# Shaping a minibinder for an ascorbate-specific phosphotransferase

A surface that mixes greasy side chains with charged ones poses a chemical problem. Covering hydrophobic groups is generally favorable, but covering a charge strips away its water, a cost that a well-placed partner must repay. The target here, the ascorbate-specific phosphotransferase enzyme IIA component, offered such a surface to a 94-residue minibinder.

Target sequence: MSLCDLINESNIVISTAENLSVDAALDITCSTLIEQGKVETRYLEAIKAKHKEIGAFYVLAPRIAMPHARPEEGVNEASLQVTVFKHGVDLESEDNGDVFFSVTLAAKDADNHIQTIVALSELFQNEQDIEAIIASESKREIQAILNKY

Starting binder: EEEEEEEELFSEKERELLREAAFALGRMYYKLEKRKNKKNGKKVNLEKVLRKARKQLRTILAIYAGDDVSDEAIDKKVEELIEELLKALEKIQQ

Predicted structure:
């Protein structure tokens, strides 16, 4: 199906926070998933640990990130969280700069992971939709844009 | 006793999915690089596109293969996918 099958207003977060540390930003990117029991807190900790080991592996391109860890590291249910950082966050990426749009992926297996990358690659190629998502102050508007993918 | 090699690491289904990911990443990085070169009219530097796709594919494979698969086996699979991606990108650039 599409991204909208896994995304609704309850797992879209719009953050106006500034000067976030990497750990604080990652906390936000998993917040709805942990609150809803979709992932365990050790999933978030696995992402942080891998960041310390190899850096910002989850920053795919300018302005965009897909935080993730292995399915067996605490995924209870295949799920996504959309997070918009209105002011950007420095996740310490070598080549990509600040992140404004994040999709946290909780995949059950490699199929889920790869299918999400394919769907996100189509979205990420649409600069106008990315700008509209980042500029939006409405979770409903963001969801409507994502319904197109 | 016979030896099995590469096929036990990735099923046919997994190989198809990995190829799909490689092409999706390749298209994304190609478009981003093309945008950077717009002002000069130059062709996209495919080596830059492939370098970025290689990095992400290696990360995907390393995370999901776990510690059971050697770095050499991972690198070999990544290069196979990159070679296929290169052929596809060359056709687009013609």
């Amino acid at each position: 199906m599409s991204l909208c099958d896994l995304i609704n207003e309850s797992n879209i977060v719009i953050s106006t926070a500034e000067n976030l540390s990497v750990d604080a930003a990652l906390d936000i990117t998993c917040s709805t998933l942990i609150e809803q029991g979709k992932v365990e807190t050790r999933y978030l900790e696995a992402i942080k640990a891998k960041h310390k080991e190899i850096g910002a592996f989850y920053v795919l391109a300018p302005r965009i990130a897909m935080p993730h860890a292995r399915p067996e590291e605490g995924v209870n249910e295949a799920s996504l969280q959309v997070t918009v950082f209105k002011h950007g966050v420095d996740l310490e990426s070598e080549d990509n700069g600040d992140v404004f749009f994040s999709v946290t992926l909780a995949a059950k297996d490699a199929d889920n992971h790869i299918q999400t990358i394919v769907a996100l690659s189509e979205l990420f190629q649409n600069e106008q939709d990315i700008e509209a998502i980042i500029a939006s102050e409405s979770k409903r508007e963001i969801q409507a844009i994502l319904n197109k993918y | 006793e016979e030896e099995e090699e590469e096929e036990e690491l990735f099923s046919e289904k997994e190989r198809e999915l990995l190829r799909e990911a490689a092409f999706a990443l390749g298209r994304m990085y190609y478009k981003l690089e093309k945008r950077k070169n717009k002002k000069n009219g130059k062709k996209v530097n495919l080596e830059k596109v492939l370098r970025k796709a290689r990095k992400q594919l290696r990360t995907i494979l390393a995370i999901y293969a776990g510690d059971d698969v050697s770095d050499e086996a991972i690198d070999k699979k990544v290069e196979e996918l990159i070679e296929e991606l290169l052929k596809a990108l060359e056709k687009i650039q013609q």

Every structure and binding outcome here was computed, with no experimental affinity measurement behind it. Each variant was built on the working design, the best so far, and compared with it. Residues belong to the binder unless assigned to the target.

## 1. Positions 20, 24, 29 and 56

This variant changed Glu20 to Asn, Ala24 to Val and Tyr29 to Arg in helix 1, and Gln56 to Met in helix 2. Glu20 had grazed target Val118, and Ala24 had packed against it. Tyr29 had hydrogen-bonded to the backbone of target Leu60, a loop residue that Gln56 also touched.

The variant was predicted to bind far worse and was discarded. It could not be placed reliably on the target, so its contacts offered no explanation.

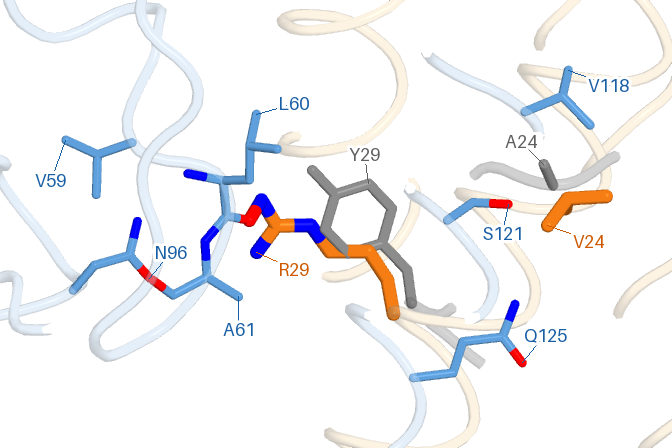
Ala24 to Val and Tyr29 to Arg with target Leu60 and Val118, showing old side chains in gray, new ones in orange and target residues in blue. Each close-up shows one of several predicted models, with close polar atoms joined by dashes; the discussion ignores those that don't recur across predictions.

## 2. Positions 9 and 64

Leu9 to Ala altered a loop residue with no lasting target contact. Tyr64 to Phe removed the hydroxyl from a helix 2 ring that had rested on target Ala110.

Predicted binding was essentially unchanged, and the starting design stayed. Phe64 packed against target His113 and Ile114, and its backbone hydrogen-bonded to target Arg70. The hydroxyl appeared dispensable.

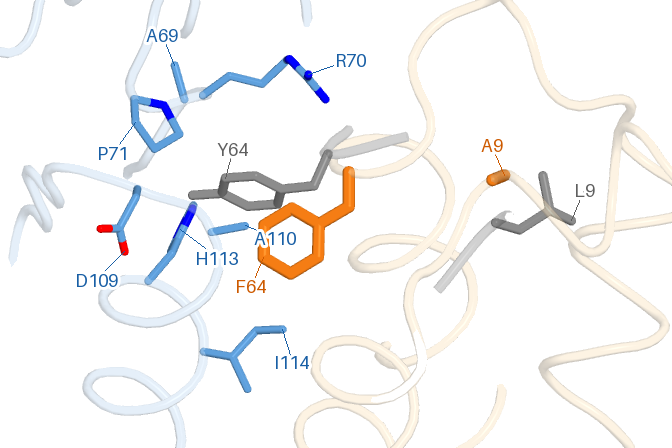
Tyr64 to Phe and Leu9 to Ala, with target Arg70, His113 and Ile114.

## 3. Positions 17, 20 and 64

Leu17 to Glu and Glu20 to Asp accompanied Tyr64 to Phe. Leu17, in helix 1, had lain against target Asp111 and Ile114, Glu20 had skimmed target Val118, and Tyr64 had touched target Ala110.

The variant scored level with the working design and was not kept. Glu17 preserved the packing but brought a negative charge near target Asp111, while Phe64 met target Asp109, Ala110 and His113. Perhaps water softened the repulsion.

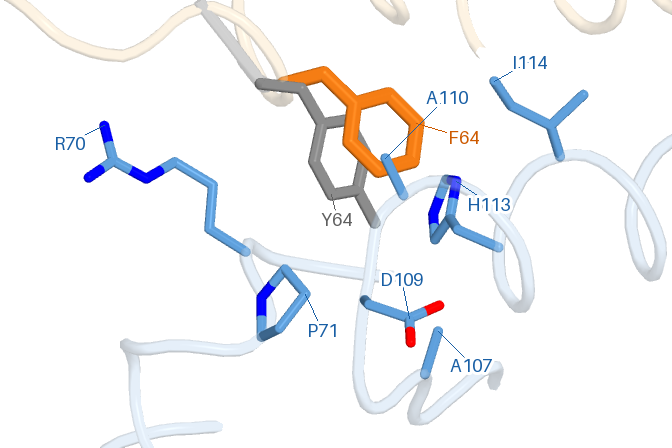
Tyr64 to Phe with target Asp109, Ala110 and His113.

## 4. Positions 18, 24, 35 and 66

The mutations were Leu18 to Gly, Ala24 to Met and Arg35 to Lys in helix 1, plus Gly66 to Tyr in a loop. Leu18 had packed on target Ile114 and Ala24 on target Val118. Arg35 had formed a salt bridge with target Glu127, and Gly66 had brushed target Arg70.

Together they were predicted to weaken binding and were dropped. Gly18 lost its contact, Met24 shifted to target Ser121, and Lys35 scarcely reached target Glu127. Lost packing, the broken salt bridge or glycine's tendency to loosen helices could each have contributed.

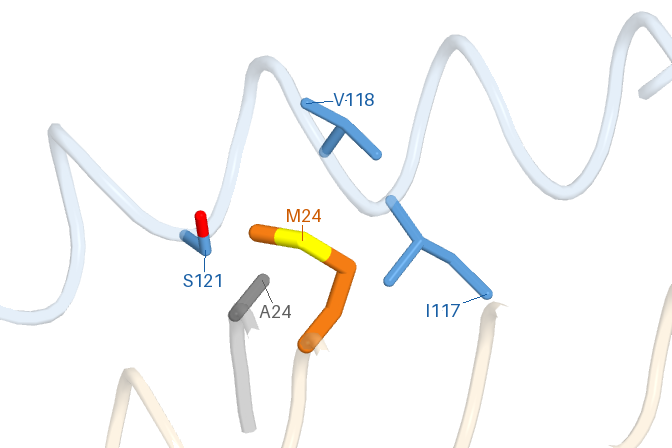
Ala24 to Met with target Ile117, Val118 and Ser121.

## 5. Positions 12, 17, 29 and 63

Glu12 to Lys, Leu17 to Glu, Tyr29 to Leu and Ile63 to Asp came together. Glu12 had no stable partner, Leu17 had covered target Asp111 and Ile114, and Tyr29 had bonded to the backbone of target Leu60. Ile63, in helix 2, had leaned on target Arg70.

This variant scored below the working design, which was retained. Asp63 gained a salt bridge to target Lys50, but Leu29 could not supply tyrosine's hydrogen bond, and Ala24 left target Val118. Since Glu17 had been tolerated earlier, position 29 was a plausible source of the loss.

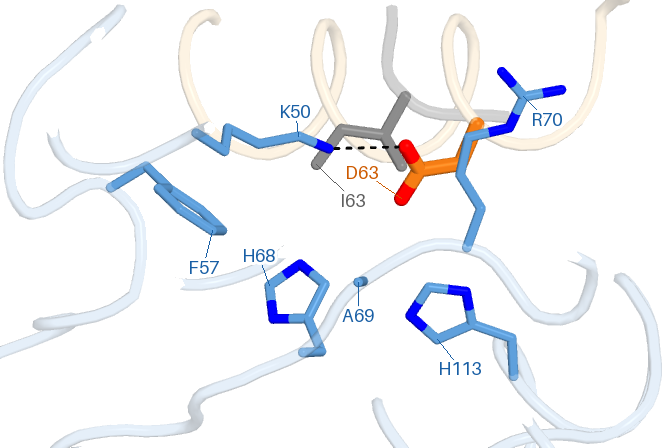
Ile63 to Asp with target Lys50, His68 and Arg70.

## 6. Positions 2, 9, 17 and 66

Glu2 to Ser and Leu9 to Ala changed loop residues without steady target contacts. They came with Leu17 to Glu, where leucine had touched target Asp111 and Ile114, and Gly66 to Ser, at the fringe of target Arg70.

Predicted binding hardly moved, so nothing was carried forward. Glu17 again approached target Asp111, but it also hydrogen-bonded to target Gln115, and Lys13 paired with target Asp111. These polar contacts may have offset the repulsion.

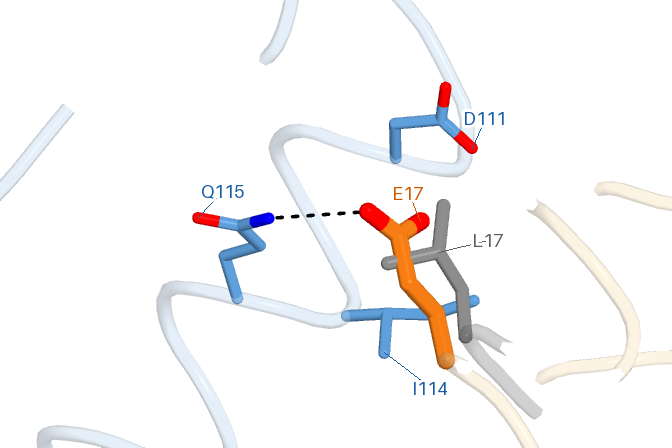
Leu17 to Glu with target Asp111, Ile114 and Gln115.

## 7. Positions 20, 28, 40 and 64

This variant combined Glu20 to Lys, Met28 to Leu and Asn40 to Lys in helix 1 with Tyr64 to Phe. Glu20 had grazed target Val118, Met28 had packed on target Phe124 and Gln125, Asn40 had no regular partner, and Tyr64 had met target Ala110.

It scored about the same as the working design and was set aside. Leu28 kept methionine's partners, suggesting that a similarly sized aliphatic group sufficed. Phe64 lay against target Ala110, His113 and Ile114, while Ala24 lost target Val118.

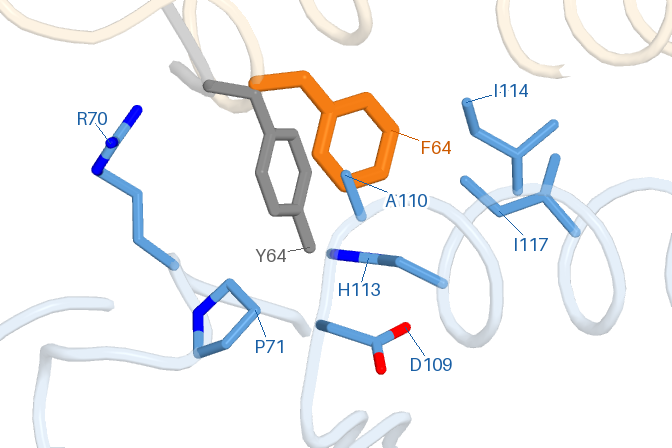
Tyr64 to Phe with target Ala110, His113 and Ile114.

## 8. Positions 63 and 64

Ile63 to Asp was paired with Tyr64 to Phe. The old residues had packed against target Arg70 and Ala110, respectively.

The pair was predicted to strengthen binding and entered the working design. Asp63 made a salt bridge with target Lys50, a hydrogen bond to target His68 and a backbone hydrogen bond to target Arg70. Phe64 spread across target Pro71, Asp109, Ala110 and His113.

An acid plausibly suited this basic patch better than isoleucine, and other mutations may have masked that benefit in variant 5. Earlier Phe64 variants had been neutral, which pointed toward Asp63, although it was never tested alone.

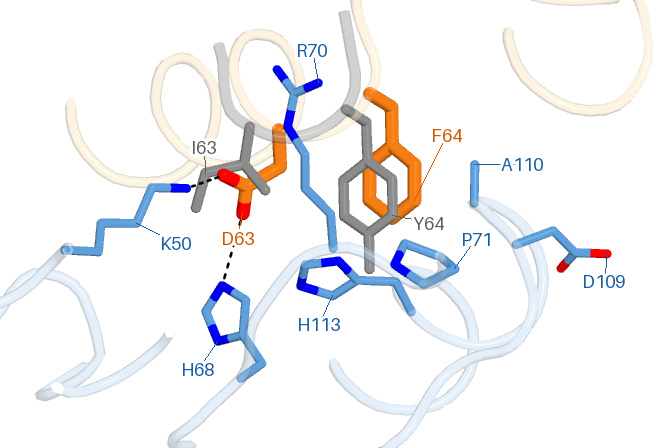
Tyr64 to Phe and Ile63 to Asp with target Lys50, His68, Arg70 and His113.

## 9. Positions 18, 59 and 62

Leu18 to Tyr was joined by Thr59 to Ile and Ala62 to Gly in helix 2. Leu18 had packed on target Ile114, Thr59 now only skimmed target Phe57 and His68, and the Ala62 backbone had hydrogen-bonded to target Arg70.

The variant scored above the working design and replaced it. Tyr18 kept target Ile114, Ile60 also reached that residue, Ile59 settled against target Phe57, and Glu20 bonded to target Gln115. Improved hydrophobic packing may have outweighed the lost links from positions 62 and 67 to target Arg70 and from Asp63 to target His68.

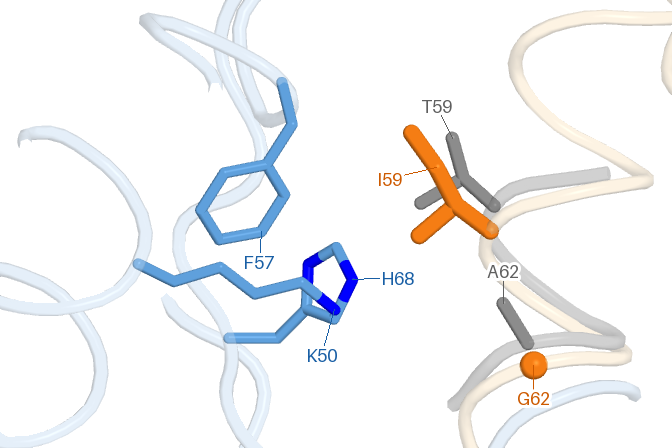
Thr59 to Ile and Ala62 to Gly with target Lys50, Phe57 and His68.

## 10. Positions 17, 29 and 34

Leu17 to Glu, Tyr29 to Leu and Lys34 to Tyr all fell in helix 1. Leu17 had covered target Asp111 and Ile114, Tyr29 had both packed on and hydrogen-bonded to target Leu60, and Lys34 had no persistent contact.

The variant was predicted to bind worse and was dropped. Glu17 lost target Ile114 while remaining near the like charge of target Asp111, and Leu29 only brushed target Leu60. As in variant 5, losing tyrosine's hold on the loop was a likely cost, despite new packing between Leu32 and target Ala61.

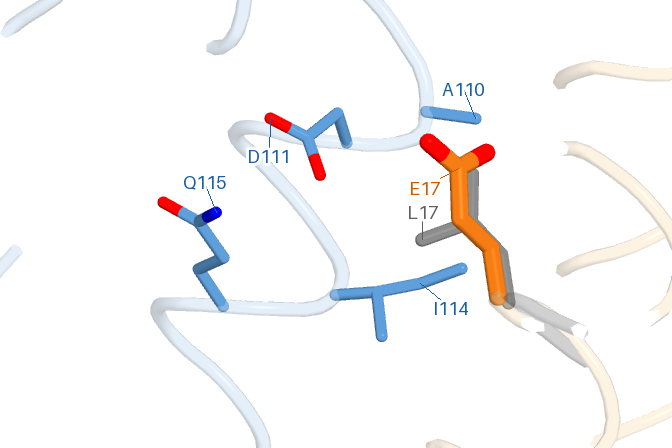
Leu17 to Glu with target Asp111 and Ile114.

## 11. Positions 29, 31, 32 and 51

The mutations were Tyr29 to Trp, Lys31 to Arg and Leu32 to Lys in helix 1, and Arg51 to Tyr in helix 2. Tyr29 had held target Leu60, Lys31 had lain on target Gln125, Leu32 had grazed target Ala61 and Phe124, and Arg51 had paired with target Asp95.

This variant scored far below the working design and was discarded. Trp29 moved to target Asn96, Lys32 reached target Pro62 and the backbone of target Asp95, and Tyr51 lost the salt bridge. Ala24 and Met28 also lost packing, suggesting that helix 1 had shifted at a cost that restored polar contacts around target His68 and Arg70 could not repay.

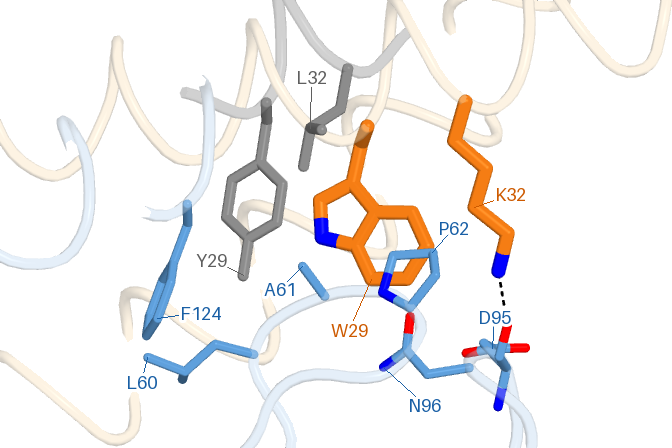
Tyr29 to Trp and Leu32 to Lys with target Leu60, Pro62, Asp95 and Asn96.

## 12. Positions 20, 29, 35 and 60

Glu20 to Leu, Tyr29 to Gln, Arg35 to Glu and Ile60 to Thr were made together. Glu20 had contacted target Gln115 and Val118, Tyr29 target Leu60, and Arg35 target Gln125 and Glu127. Ile60, in helix 2, had packed on target Ile114 and Ile117.

The set was predicted to weaken binding and was not adopted. Gln29 kept the hydrogen bond without the packing, Leu20 lost target Gln115, and Thr60 lost target Ile117. Glu35 put a like charge beside target Glu127. Both repulsion and reduced packing probably mattered.

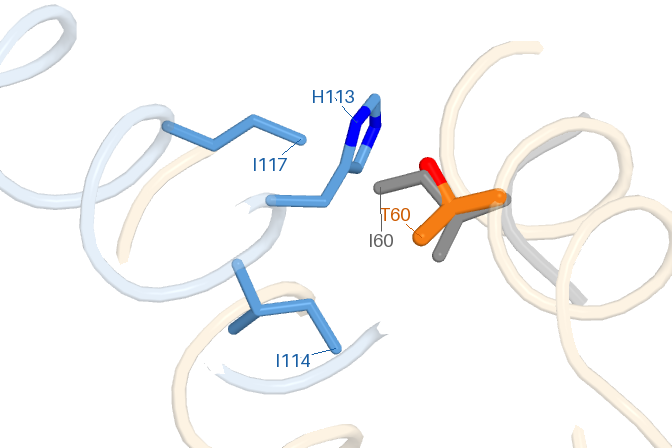
Ile60 to Thr with target His113, Ile114 and Ile117.

## 13. Positions 18, 21, 59 and 64

Tyr18 to Gln and Ala21 to Met altered helix 1 residues that had both touched target Ile114. In helix 2, Ile59 to Asp gave up a side chain resting on target Phe57, and Phe64 to Asn removed the ring spanning target Pro71, Asp109, Ala110 and His113.

The variant was predicted to bind better and became the working design. Gln18 only grazed target Ile114, but Met21 covered both it and target Ile117. Asp59 formed a salt bridge with target Lys50 and hydrogen-bonded to target His68, while Asn64 hydrogen-bonded to target His113. Ile60 traded target Ile114 for both histidines.

The likely lesson was to put hydrophobic bulk over the target's isoleucines and polar groups beside its lysine and histidines, though no single mutation could take the credit.

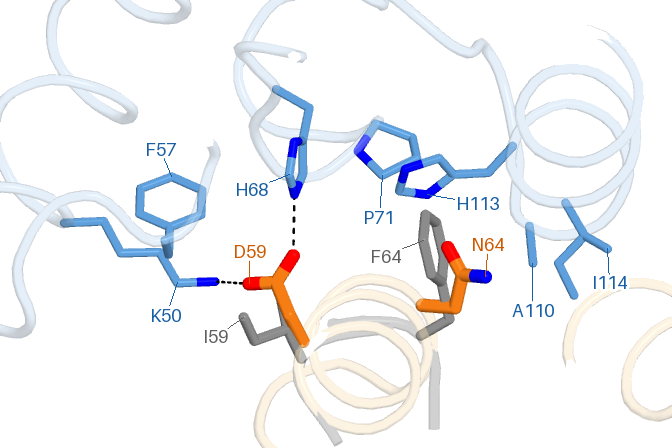
Phe64 to Asn and Ile59 to Asp with target Lys50, His68 and His113.

## 14. Positions 28, 64 and 65

This variant changed Met28 to Phe, Asn64 to Phe and Ala65 to Ser. Met28 had packed on target Ser121, Phe124 and Gln125. Asn64 had touched target Ala110 and bonded to target His113, while its helix 2 neighbor Ala65 had no steady partner.

It was predicted to bind much worse and was abandoned. Phe28 exchanged target Ser121 for target Ala61, and Phe64 packed broadly but lost the hydrogen bond. Tyr29, Arg35 and Ile60 lost packing, and Asp67 neared the like charge of target Glu72. Because earlier working designs had accommodated Phe64, the bulkier Phe28 may have helped unseat the binder.

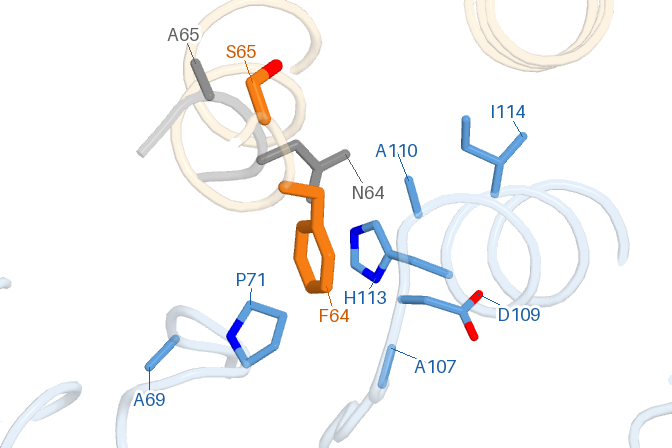
Asn64 to Phe and Ala65 to Ser with target Pro71, Ala110 and His113.

## 15. Positions 21, 25 and 63

Met21 to Ile and Leu25 to Val in helix 1 accompanied Asp63 to Glu. Met21 had covered target Ile114 and Ile117, Leu25 had brushed target Ile117, and Asp63 had paired with target Lys50 while resting on target Arg70.

The variant scored below the working design and was not kept. Ile21 added target Val118, and Glu63 kept its salt bridge while reaching target His68 and His113. However, Val25 lost contact and Ile60 left both histidines. The longer acid may have displaced Ile60, or the beta-branched residues may have strained helix 1.

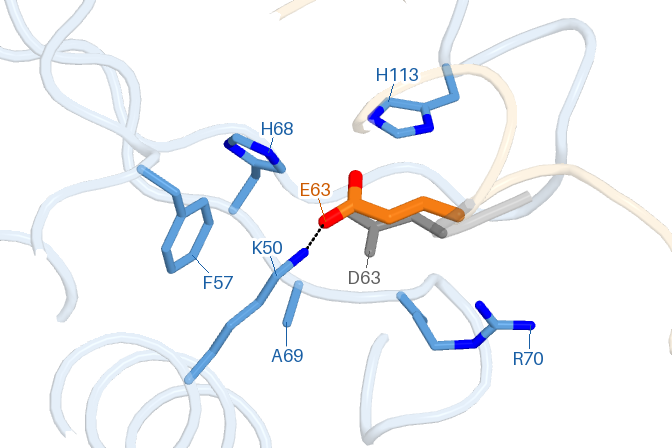
Asp63 to Glu with target Lys50, His68, Arg70 and His113.

## What this target wanted

Variant 13 was the best overall, with a confidently modelled interface, and was predicted to bind far better than the start. It carried Gln18, Met21, Asp59, Gly62, Asp63 and Asn64.

Final binder: EEEEEEEELFSEKERELQREMAFALGRMYYKLEKRKNKKNGKKVNLEKVLRKARKQLRDILGDNAGDDVSDEAIDKKVEELIEELLKALEKIQQ

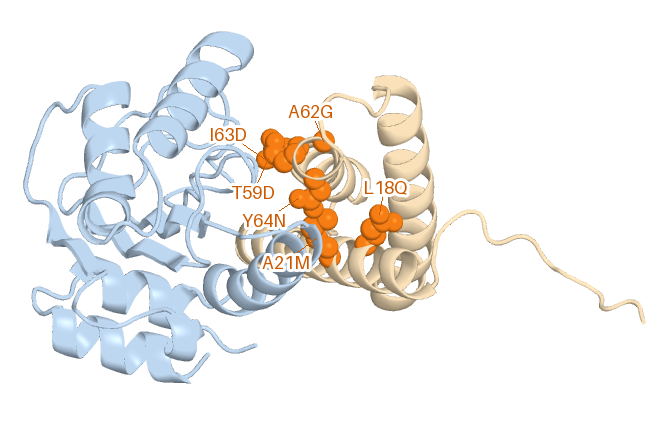
The final complex, with the target in pale blue, the binder in pale orange and side chains differing from the start as orange spheres.

The predictions favored a hydrophobic core of Leu17, Met21, Ala24 and Ile60 over the target patch of Ile114, Ile117 and Val118. They also favored Met28, or a similar aliphatic residue, against target Phe124, and Tyr29 both packing on and hydrogen-bonding to target Leu60.

Around that core, they favored complementary polar groups: Asp59 and Asp63 beside target Lys50, Asp67 at target Arg70, and Asn64 at target His113. Basic Lys13, Arg27 and Arg35 met target Asp111, Glu122 and Glu127, respectively.

The clearest thing to avoid was replacing Tyr29, since every variant that did so was predicted to bind worse. Extra bulk at positions 24 or 28, loss of Arg35, and shrinking Ile60 also accompanied predicted losses, though always alongside other mutations.